Mutating a Nanobody Against an Integron-Associated Effector Binding Protein

The target is an integron-associated effector binding protein domain-containing protein from Thermodesulfobacteriota, possibly a single domain of it.

Target sequence: MARKKLEESEYEAYFDSLSKGMKEQVAEIEVMAVGIMDKEQTGWIPCYGISYDPPEKTISIMCEYIDHNIKKPREVWVKESDSGIAAIEITGAEGYIHLLKFKEPVAI

Starting nanobody, numbered sequentially along the chain: EVQLVESGGGLVQPGRSLTLSCAASGFTFSDAIMGWYRQAPGKQRELVAAIFDEYINYADSVKGRFTISRDNAKNSIYLQMNSLRPEDTALYYCAAFDLDDYEKYWGQGTQVTVSS

Co-folded model of the target and the binder:
């Protein structure tokens, strides 16, 4: 799978477009510090969307029973497959990596 | 295929230093979180140090004594271990979390023994 870096100016429109393809999507959120490979994870749960709020500089991942907020994201990388977007990697402050994995790739 | 090959382990006296090396192949080295883990007999494997991009993380027990470094040209990471203590005795593993496939890879380990 190929990794593609998004620029901050692309976050809002990209996530809005991705969310349209996420209807009934199941995903897993894994949060890891650099080097802690077995870190907090949600397990596979229904996820409804992802958004970016430019004034607050906050990425929000909205899933069943969980709203996961990532403030002041440093980098966002998307993993592209032949059938769509397989994952989103978000580097937050202090070297935390938030990995949003889709059970099935999301078509855009 | 992914390969992680550790070297530099040995028997040393307390207070001395040792440098571990890990040569990696079979994945895009710059797209991996690289690290050193250790496992003492009867204990769970634990993080020692990890590096990704400009970010470095150390276990509290080794902060100030151990230094991880990365050489992308040689596809290698290193662990400089100073002021070694008997409790640092363990099998030390090189590890990679490859962001291309989200798989974890482990080396065979190199033994470090700190004893009088």
């Amino acid at each position: 799978m190929a990794r593609k870096k998004l620029e901050e100016s692309e976050y809002e429109a990209y996530f809005d477009s991705l969310s349209k393809g996420m209807k009934e999507q199941v995903a897993e959120i894994e949060v890891m510090a650099v080097g802690i490979m077995d870190k907090e994870q949600t397990g596979w749960i229904p996820c409804y969307g992802i958004s970016y709020d430019p004034p607050e500089k906050t990425i929000s991942i909205m899933c069943e029973y969980i709203d996961h907020n990532i403030k002041k994201p440093r980098e966002v990388w998307v993993k592209e497959s032949d059938s769509g977007i397989a994952a989103i990697e978000i580097t937050g402050a202090e070297g935390y990596i938030h990995l949003l994995k889709f059970k099935e790739p999301v078509a855009i | 295929e992914v390969q992680l090959v550790e070297s530099g382990g040995g028997l040393v006296q307390p207070g001395r230093s040792l440098t571990l090396s890990c040569a990696a192949s079979g994945f895009t080295f710059s797209d991996a979180i690289m690290g050193w883990y250790r496992q003492a007999p009867g204990k769970q494997r634990e993080l020692v140090a990890a590096i990704f991009d400009e970010y470095i993380n150390y276990a509290d027990s080794v902060k100030g004594r151990f230094t991880i470094s990365r050489d992308n040209a040689k596809n290698s990471i290193y662990l400089q271990m100073n002021s070694l203590r008997p409790e640092d005795t363990a099998l030390y593993y090189c590890a990679a979390f490859d962001l291309d496939d989200y798989e974890k890879y482990w080396g065979q380990g190199t033994q470090v023994t700190v004893s009088s």

All structures and binding effects here are computed rather than measured, and they may be mistaken.

Ala95, in the binder's CDR3 loop, rests against the target's Met37. Is A95F an upgrade?

Result: No, the prediction is more of a sidegrade. The ring meets the same methionine, while binder Tyr55 trades target Val34 for Thr91 and binder Asp53 loses its salt bridge to target Arg74. The starting design remains the current lead.

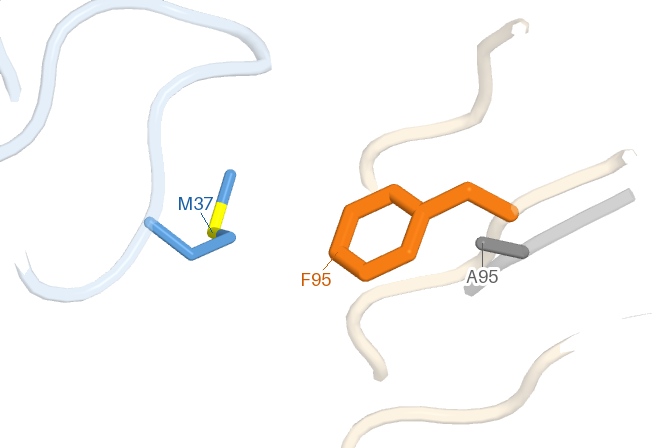
A95F beside target Met37, with the old side chain gray, the new one orange and the target blue. Only one of the repeated predictions is pictured each time, with dashes for its possible hydrogen bonds; a bond that most other predictions lack is treated as absent in the text.

Lys104, also in CDR3, lies against target Met37 and hydrogen-bonds to its backbone. Does K104W hurt or help binding?

Result: It is predicted to help, and this variant becomes the current lead. Tryptophan gives up the hydrogen bond but covers both Gly35 and Met37 of the target, while binder Tyr55 loses touch with target Val34. A broad ring probably suits this largely nonpolar loop.

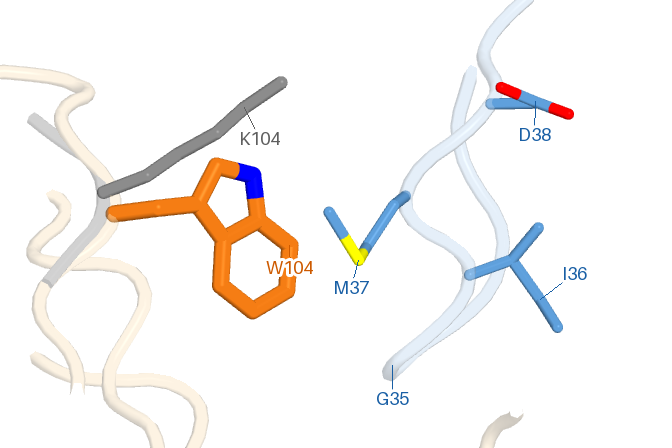
K104W with target Gly35, Ile36, Met37 and Asp38.

The binder's Phe97, in CDR3, contacts Met32 on a target strand. True or false: F97Y weakens binding?

Result: False; predicted binding barely shifts, and the mutation is not kept. The ring stays on Met32, and its new hydroxyl hydrogen-bonds to target Lys39. That bond may only repay the cost of taking both groups out of water.

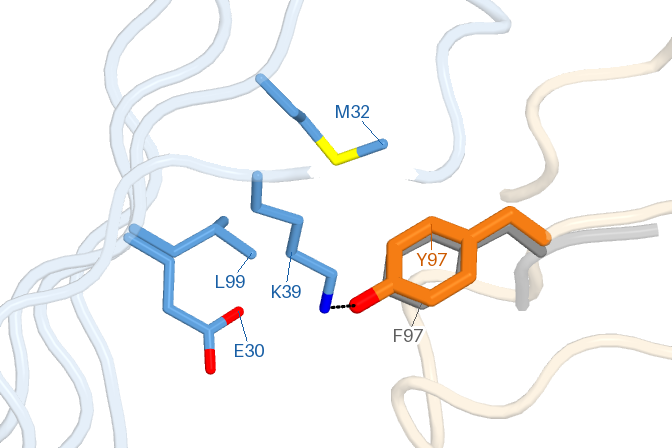
F97Y with target Glu30, Met32, Lys39 and Leu99.

In the binder's CDR2, little Ala50 sits against target Val34. Is the A50M variant predicted to bind more strongly?

Result: No, it appears to bind far more weakly, and the nanobody can no longer be placed reliably on the target. There may be too little room here for a long side chain.

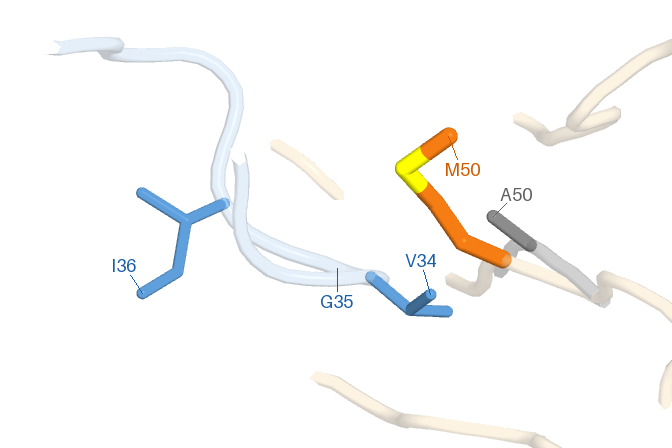
A50M with target Val34, Gly35 and Ile36.

Glu54 of CDR2 forms a salt bridge with target Arg74. Is the charge reversal E54K an upgrade?

Result: No, it is modelled as a sidegrade, so glutamate stays. Lysine puts a positive charge near the arginine at no evident cost, which suggests that the salt bridge contributes little.

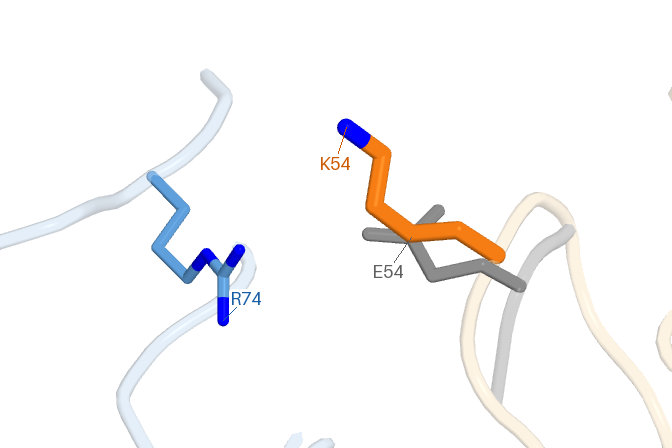
E54K beside target Arg74.

Asp100 of CDR3 hydrogen-bonds through its backbone to target Lys79. Does D100I hurt or help?

Result: Neither, by prediction, and the current lead stands. The backbone bond survives, and both Ile100 and its neighbour Leu99 now touch target Arg3. The side chain seems to matter little where the main chain supplies the bond.

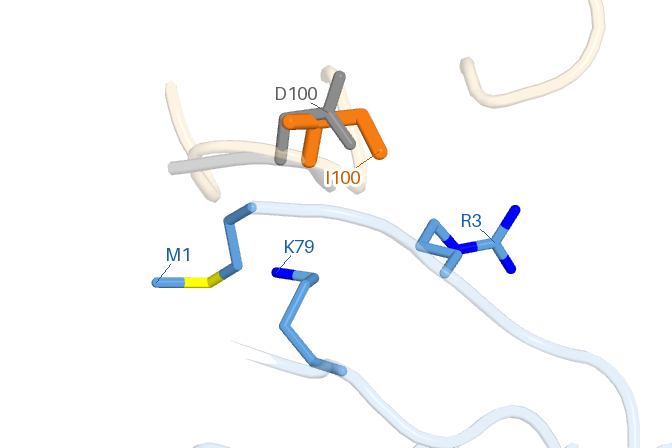
D100I with target Met1, Arg3 and Lys79.

Asn57 of CDR2 makes a hydrogen bond to the backbone of target Val34. True or false: N57E makes a weaker binder?

Result: True, it is predicted to be weaker. Glutamate only grazes Val34, and the bond is gone. Asparagine's amide can donate a hydrogen bond, which the longer, negatively charged glutamate cannot, and that may be the difference.

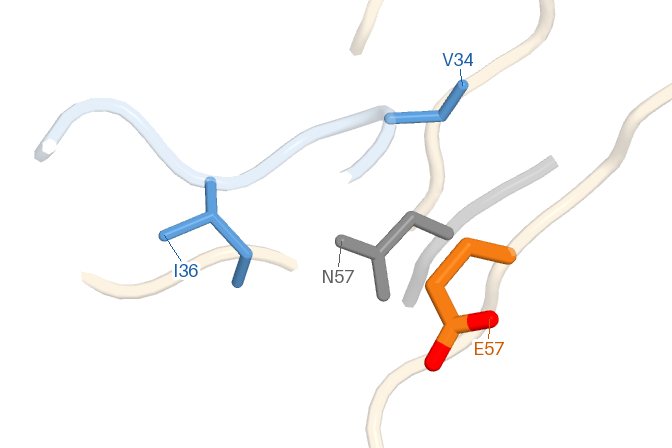
N57E with target Val34 and Ile36.

Return to the binder's Phe97 and its contact with target Met32. Should the F97L variant, still hydrophobic, bind more strongly?

Result: No, its computed binding is much weaker, with no trustworthy arrangement of the complex. Since tyrosine is tolerated, the position probably needs the reach or flat face of an aromatic ring.

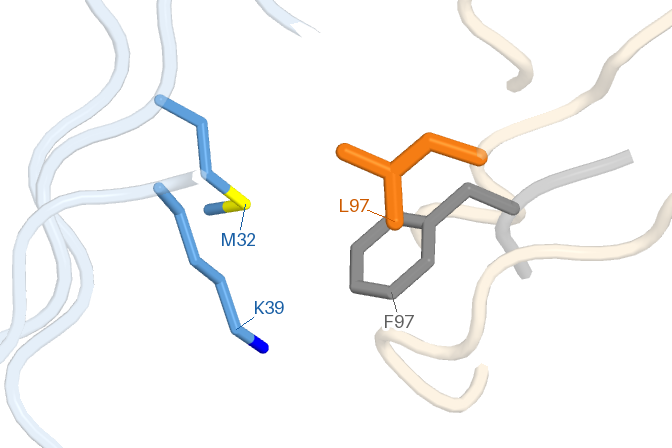
F97L with target Met32 and Lys39.

In CDR1, the binder's Asp31 leans on target Arg3 and forms a salt bridge with it. Is D31Q an upgrade?

Result: No, a predicted sidegrade that is not carried forward. Neutral glutamine loses the salt bridge but still lies against Arg3, so the charge pairing looks dispensable.

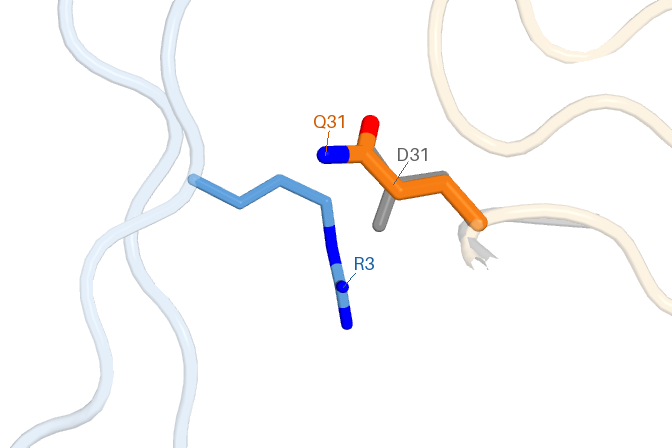
D31Q beside target Arg3.

The binder's Leu99, in CDR3, uses its backbone to hydrogen-bond with target Lys79. Would you say L99Y hurts or helps?

Result: It hurts predicted binding. Tyrosine keeps the backbone bond and presses against target Glu89. The contacts do not explain the loss, though the hydroxyl may be awkward to accommodate there.

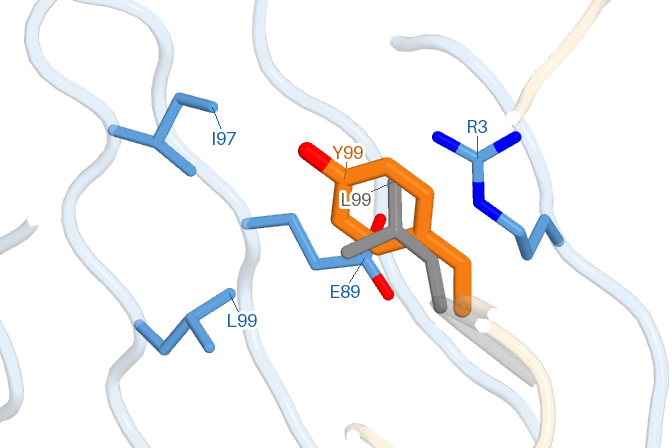
L99Y with the target's Arg3, Glu89, Ile97 and Leu99.

Aspartate nearly matches the shape of the binder's Asn57, which bonds to the backbone of target Val34. True or false: N57D weakens binding?

Result: True, modelled binding weakens. Aspartate loses the bond and scarcely contacts Val34. With length ruled out, the likely cause is the exchange of a neutral hydrogen-bond donor for a negative charge.

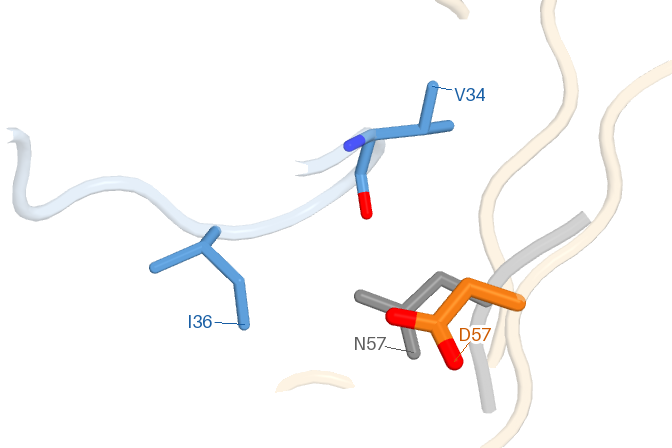
N57D with target Val34 and Ile36.

F97V puts a short, branched side chain where the binder's ring meets target Met32. Is this variant expected to bind more strongly?

Result: No, it appears to bind far more weakly, and no convincing binding position emerges. As with leucine, a smaller hydrophobic group seems unable to stand in for the ring.

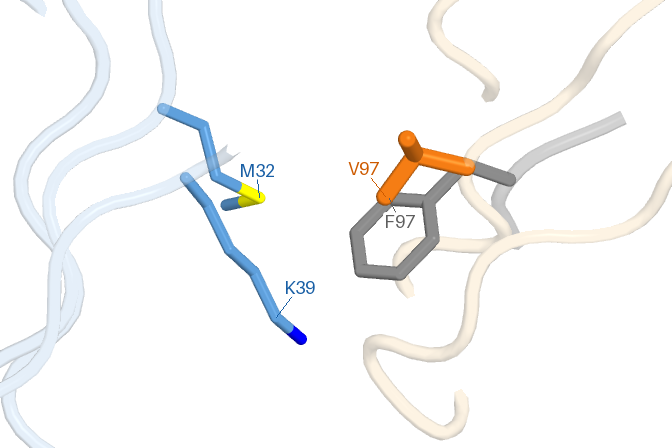
F97V with target Met32 and Lys39.

D31E lengthens the binder's acidic side chain that pairs with target Arg3. Is it an upgrade?

Result: No, the computed outcome is a sidegrade, and aspartate stays. Glutamate preserves both the packing and the salt bridge. Taken with glutamine, it suggests that modest changes of length or charge matter little here.

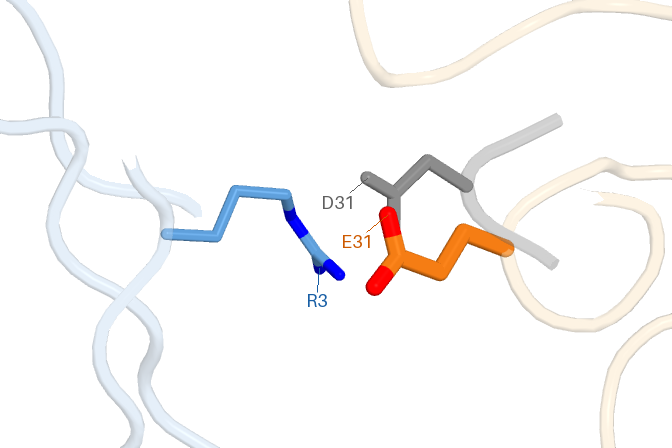
D31E beside target Arg3.

Tyr102 of CDR3 spreads across Ala87, Leu99 and Lys101 on the target's strands. Does Y102M hurt or help?

Result: It is predicted to hurt. Methionine holds on to target Leu99 alone. A slim, flexible chain probably cannot cover the surface that the ring spans.

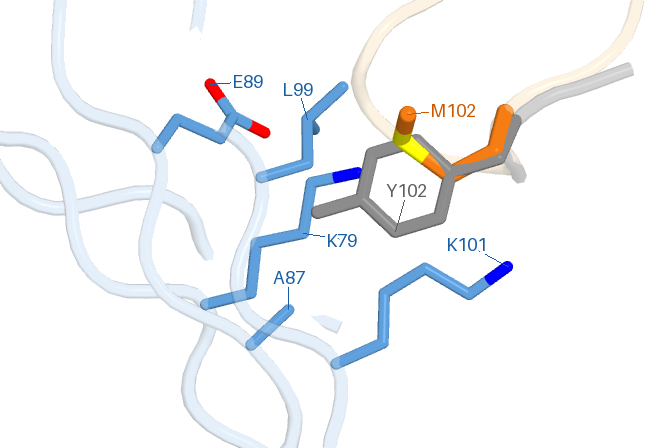
Y102M with target Lys79, Ala87, Glu89, Leu99 and Lys101.

N57F replaces the binder's amide, bonded to the backbone of target Val34, with a nonpolar ring. True or false: binding weakens?

Result: True, and the predicted loss is large, leaving the complex without a dependable structure. Phenylalanine cannot make the hydrogen bond, and its bulk may also crowd the target loop, which would explain why it fares worse than either acid.

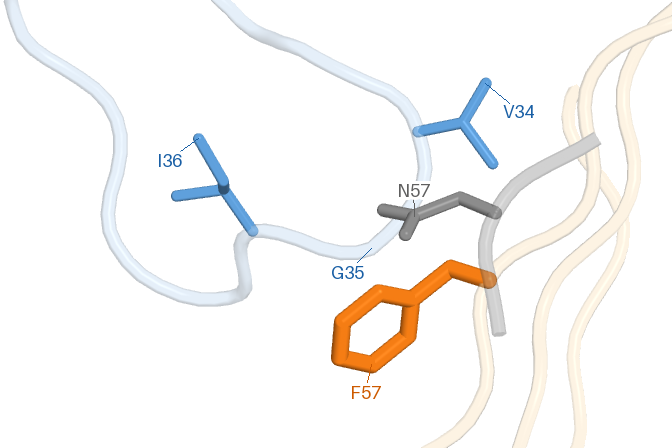
N57F with target Val34, Gly35 and Ile36.

The current lead's Trp104 covers target Gly35 and Met37. Is the W104F variant, with its smaller ring, predicted to bind more strongly?

Result: No, it appears much weaker, and its placement on the target is uncertain. Being aromatic is apparently not enough. Tryptophan and the original lysine both offer longer reach and a polar nitrogen, and either feature might matter.

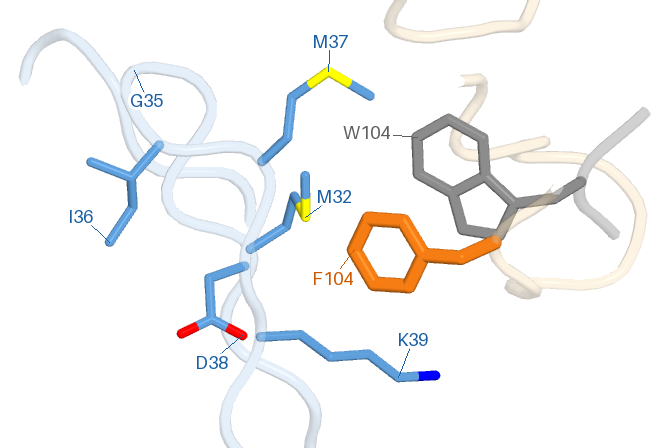
W104F with target Met32 and Gly35 through Lys39.

Consider the binder's Ala50 again, tucked against target Val34. Is A50Y an upgrade?

Result: No, a predicted downgrade. Tyrosine still touches Val34, but the nanobody shifts. Its framework Tyr37 moves a hydrogen bond from the backbone of target Gly35 to that of Val34, its Phe52 leaves Val34, its Glu54 parts from target Arg74, and its Trp104 reaches target Met32. As with methionine, extra bulk seems to disturb a close fit.

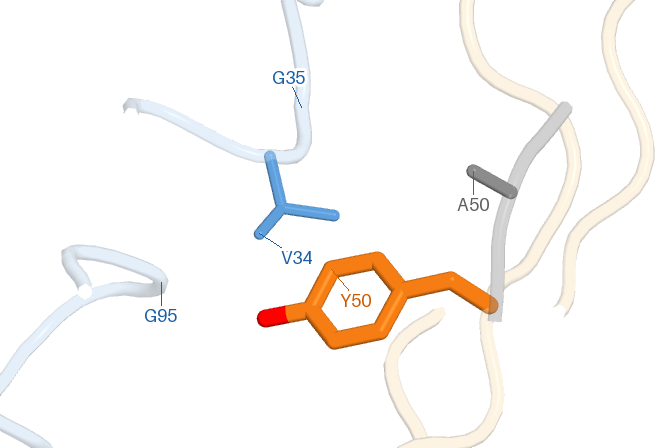
A50Y with target Val34, Gly35 and Gly95.

E54W exchanges the binder's glutamate, salt-bridged to target Arg74, for a large neutral ring. Does it hurt or help?

Result: It helps predicted binding, making K104W+E54W the current lead. Tryptophan lies against Arg74, while binder Tyr55 loses its packing and hydrogen bond with that arginine and binder Tyr102 leaves target Ala87. An aromatic face can attract arginine's flat, positive group, which may explain a gain where reversing the charge changes little.

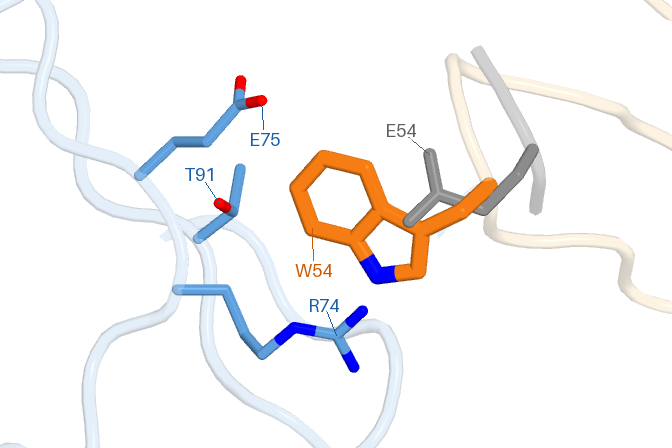
E54W with target Arg74, Glu75 and Thr91.

In this lead, the binder's Leu99 touches target Arg3 as well as bonding through its backbone to target Lys79. True or false: L99F makes a weaker binder?

Result: False, it is predicted to become a far stronger one, and the mutation is kept. Phenylalanine retains those contacts and reaches target Ile97. Binder Tyr37 also gains contact with target Met37, and binder Tyr102 with target Ala87 and Glu89. Without a hydroxyl, the ring may settle onto nonpolar Ile97 more readily than tyrosine, although the tyrosine variant also lacks Trp54, so the comparison is imperfect.

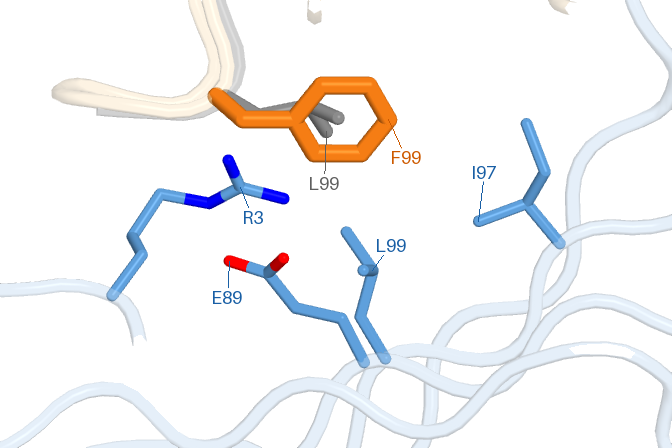
L99F with the target's Arg3, Glu89, Ile97 and Leu99.

The best design overall is E54W+L99F+K104W, with a confidently modelled interface and far better predicted binding than the starting nanobody.

Final sequence: EVQLVESGGGLVQPGRSLTLSCAASGFTFSDAIMGWYRQAPGKQRELVAAIFDWYINYADSVKGRFTISRDNAKNSIYLQMNSLRPEDTALYYCAAFDFDDYEWYWGQGTQVTVSS

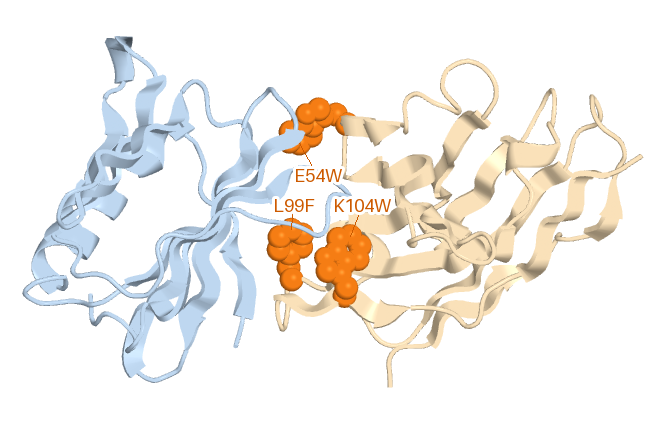
The whole final complex, with the target pale blue, the binder pale orange and the side chains of E54W+L99F+K104W as orange spheres.

So what does this target want from a binder? The predictions favor particular aromatic side chains in particular places: binder Trp104 over target Gly35 and Met37, Trp54 against target Arg74, and Phe99 against target Arg3 and Ile97. They also favor keeping phenylalanine or tyrosine at binder position 97, on target Met32, and Tyr102 across the target's strands. Around target Val34, they prefer a small Ala50 and an Asn57 that can hydrogen-bond to the backbone.

The predictions argue against bulk at binder position 50, an acid or phenylalanine at 57, smaller aliphatic residues at 97, tyrosine at 99, methionine at 102 and phenylalanine at 104. The mutations tried at 31, 95 and 100 make little difference, and the salt bridges from 31 and 54 appear expendable. Modelled binding here seems to depend more on well-fitted rings and a snug hold on the target loop from Val34 to Met37 than on pairing charges.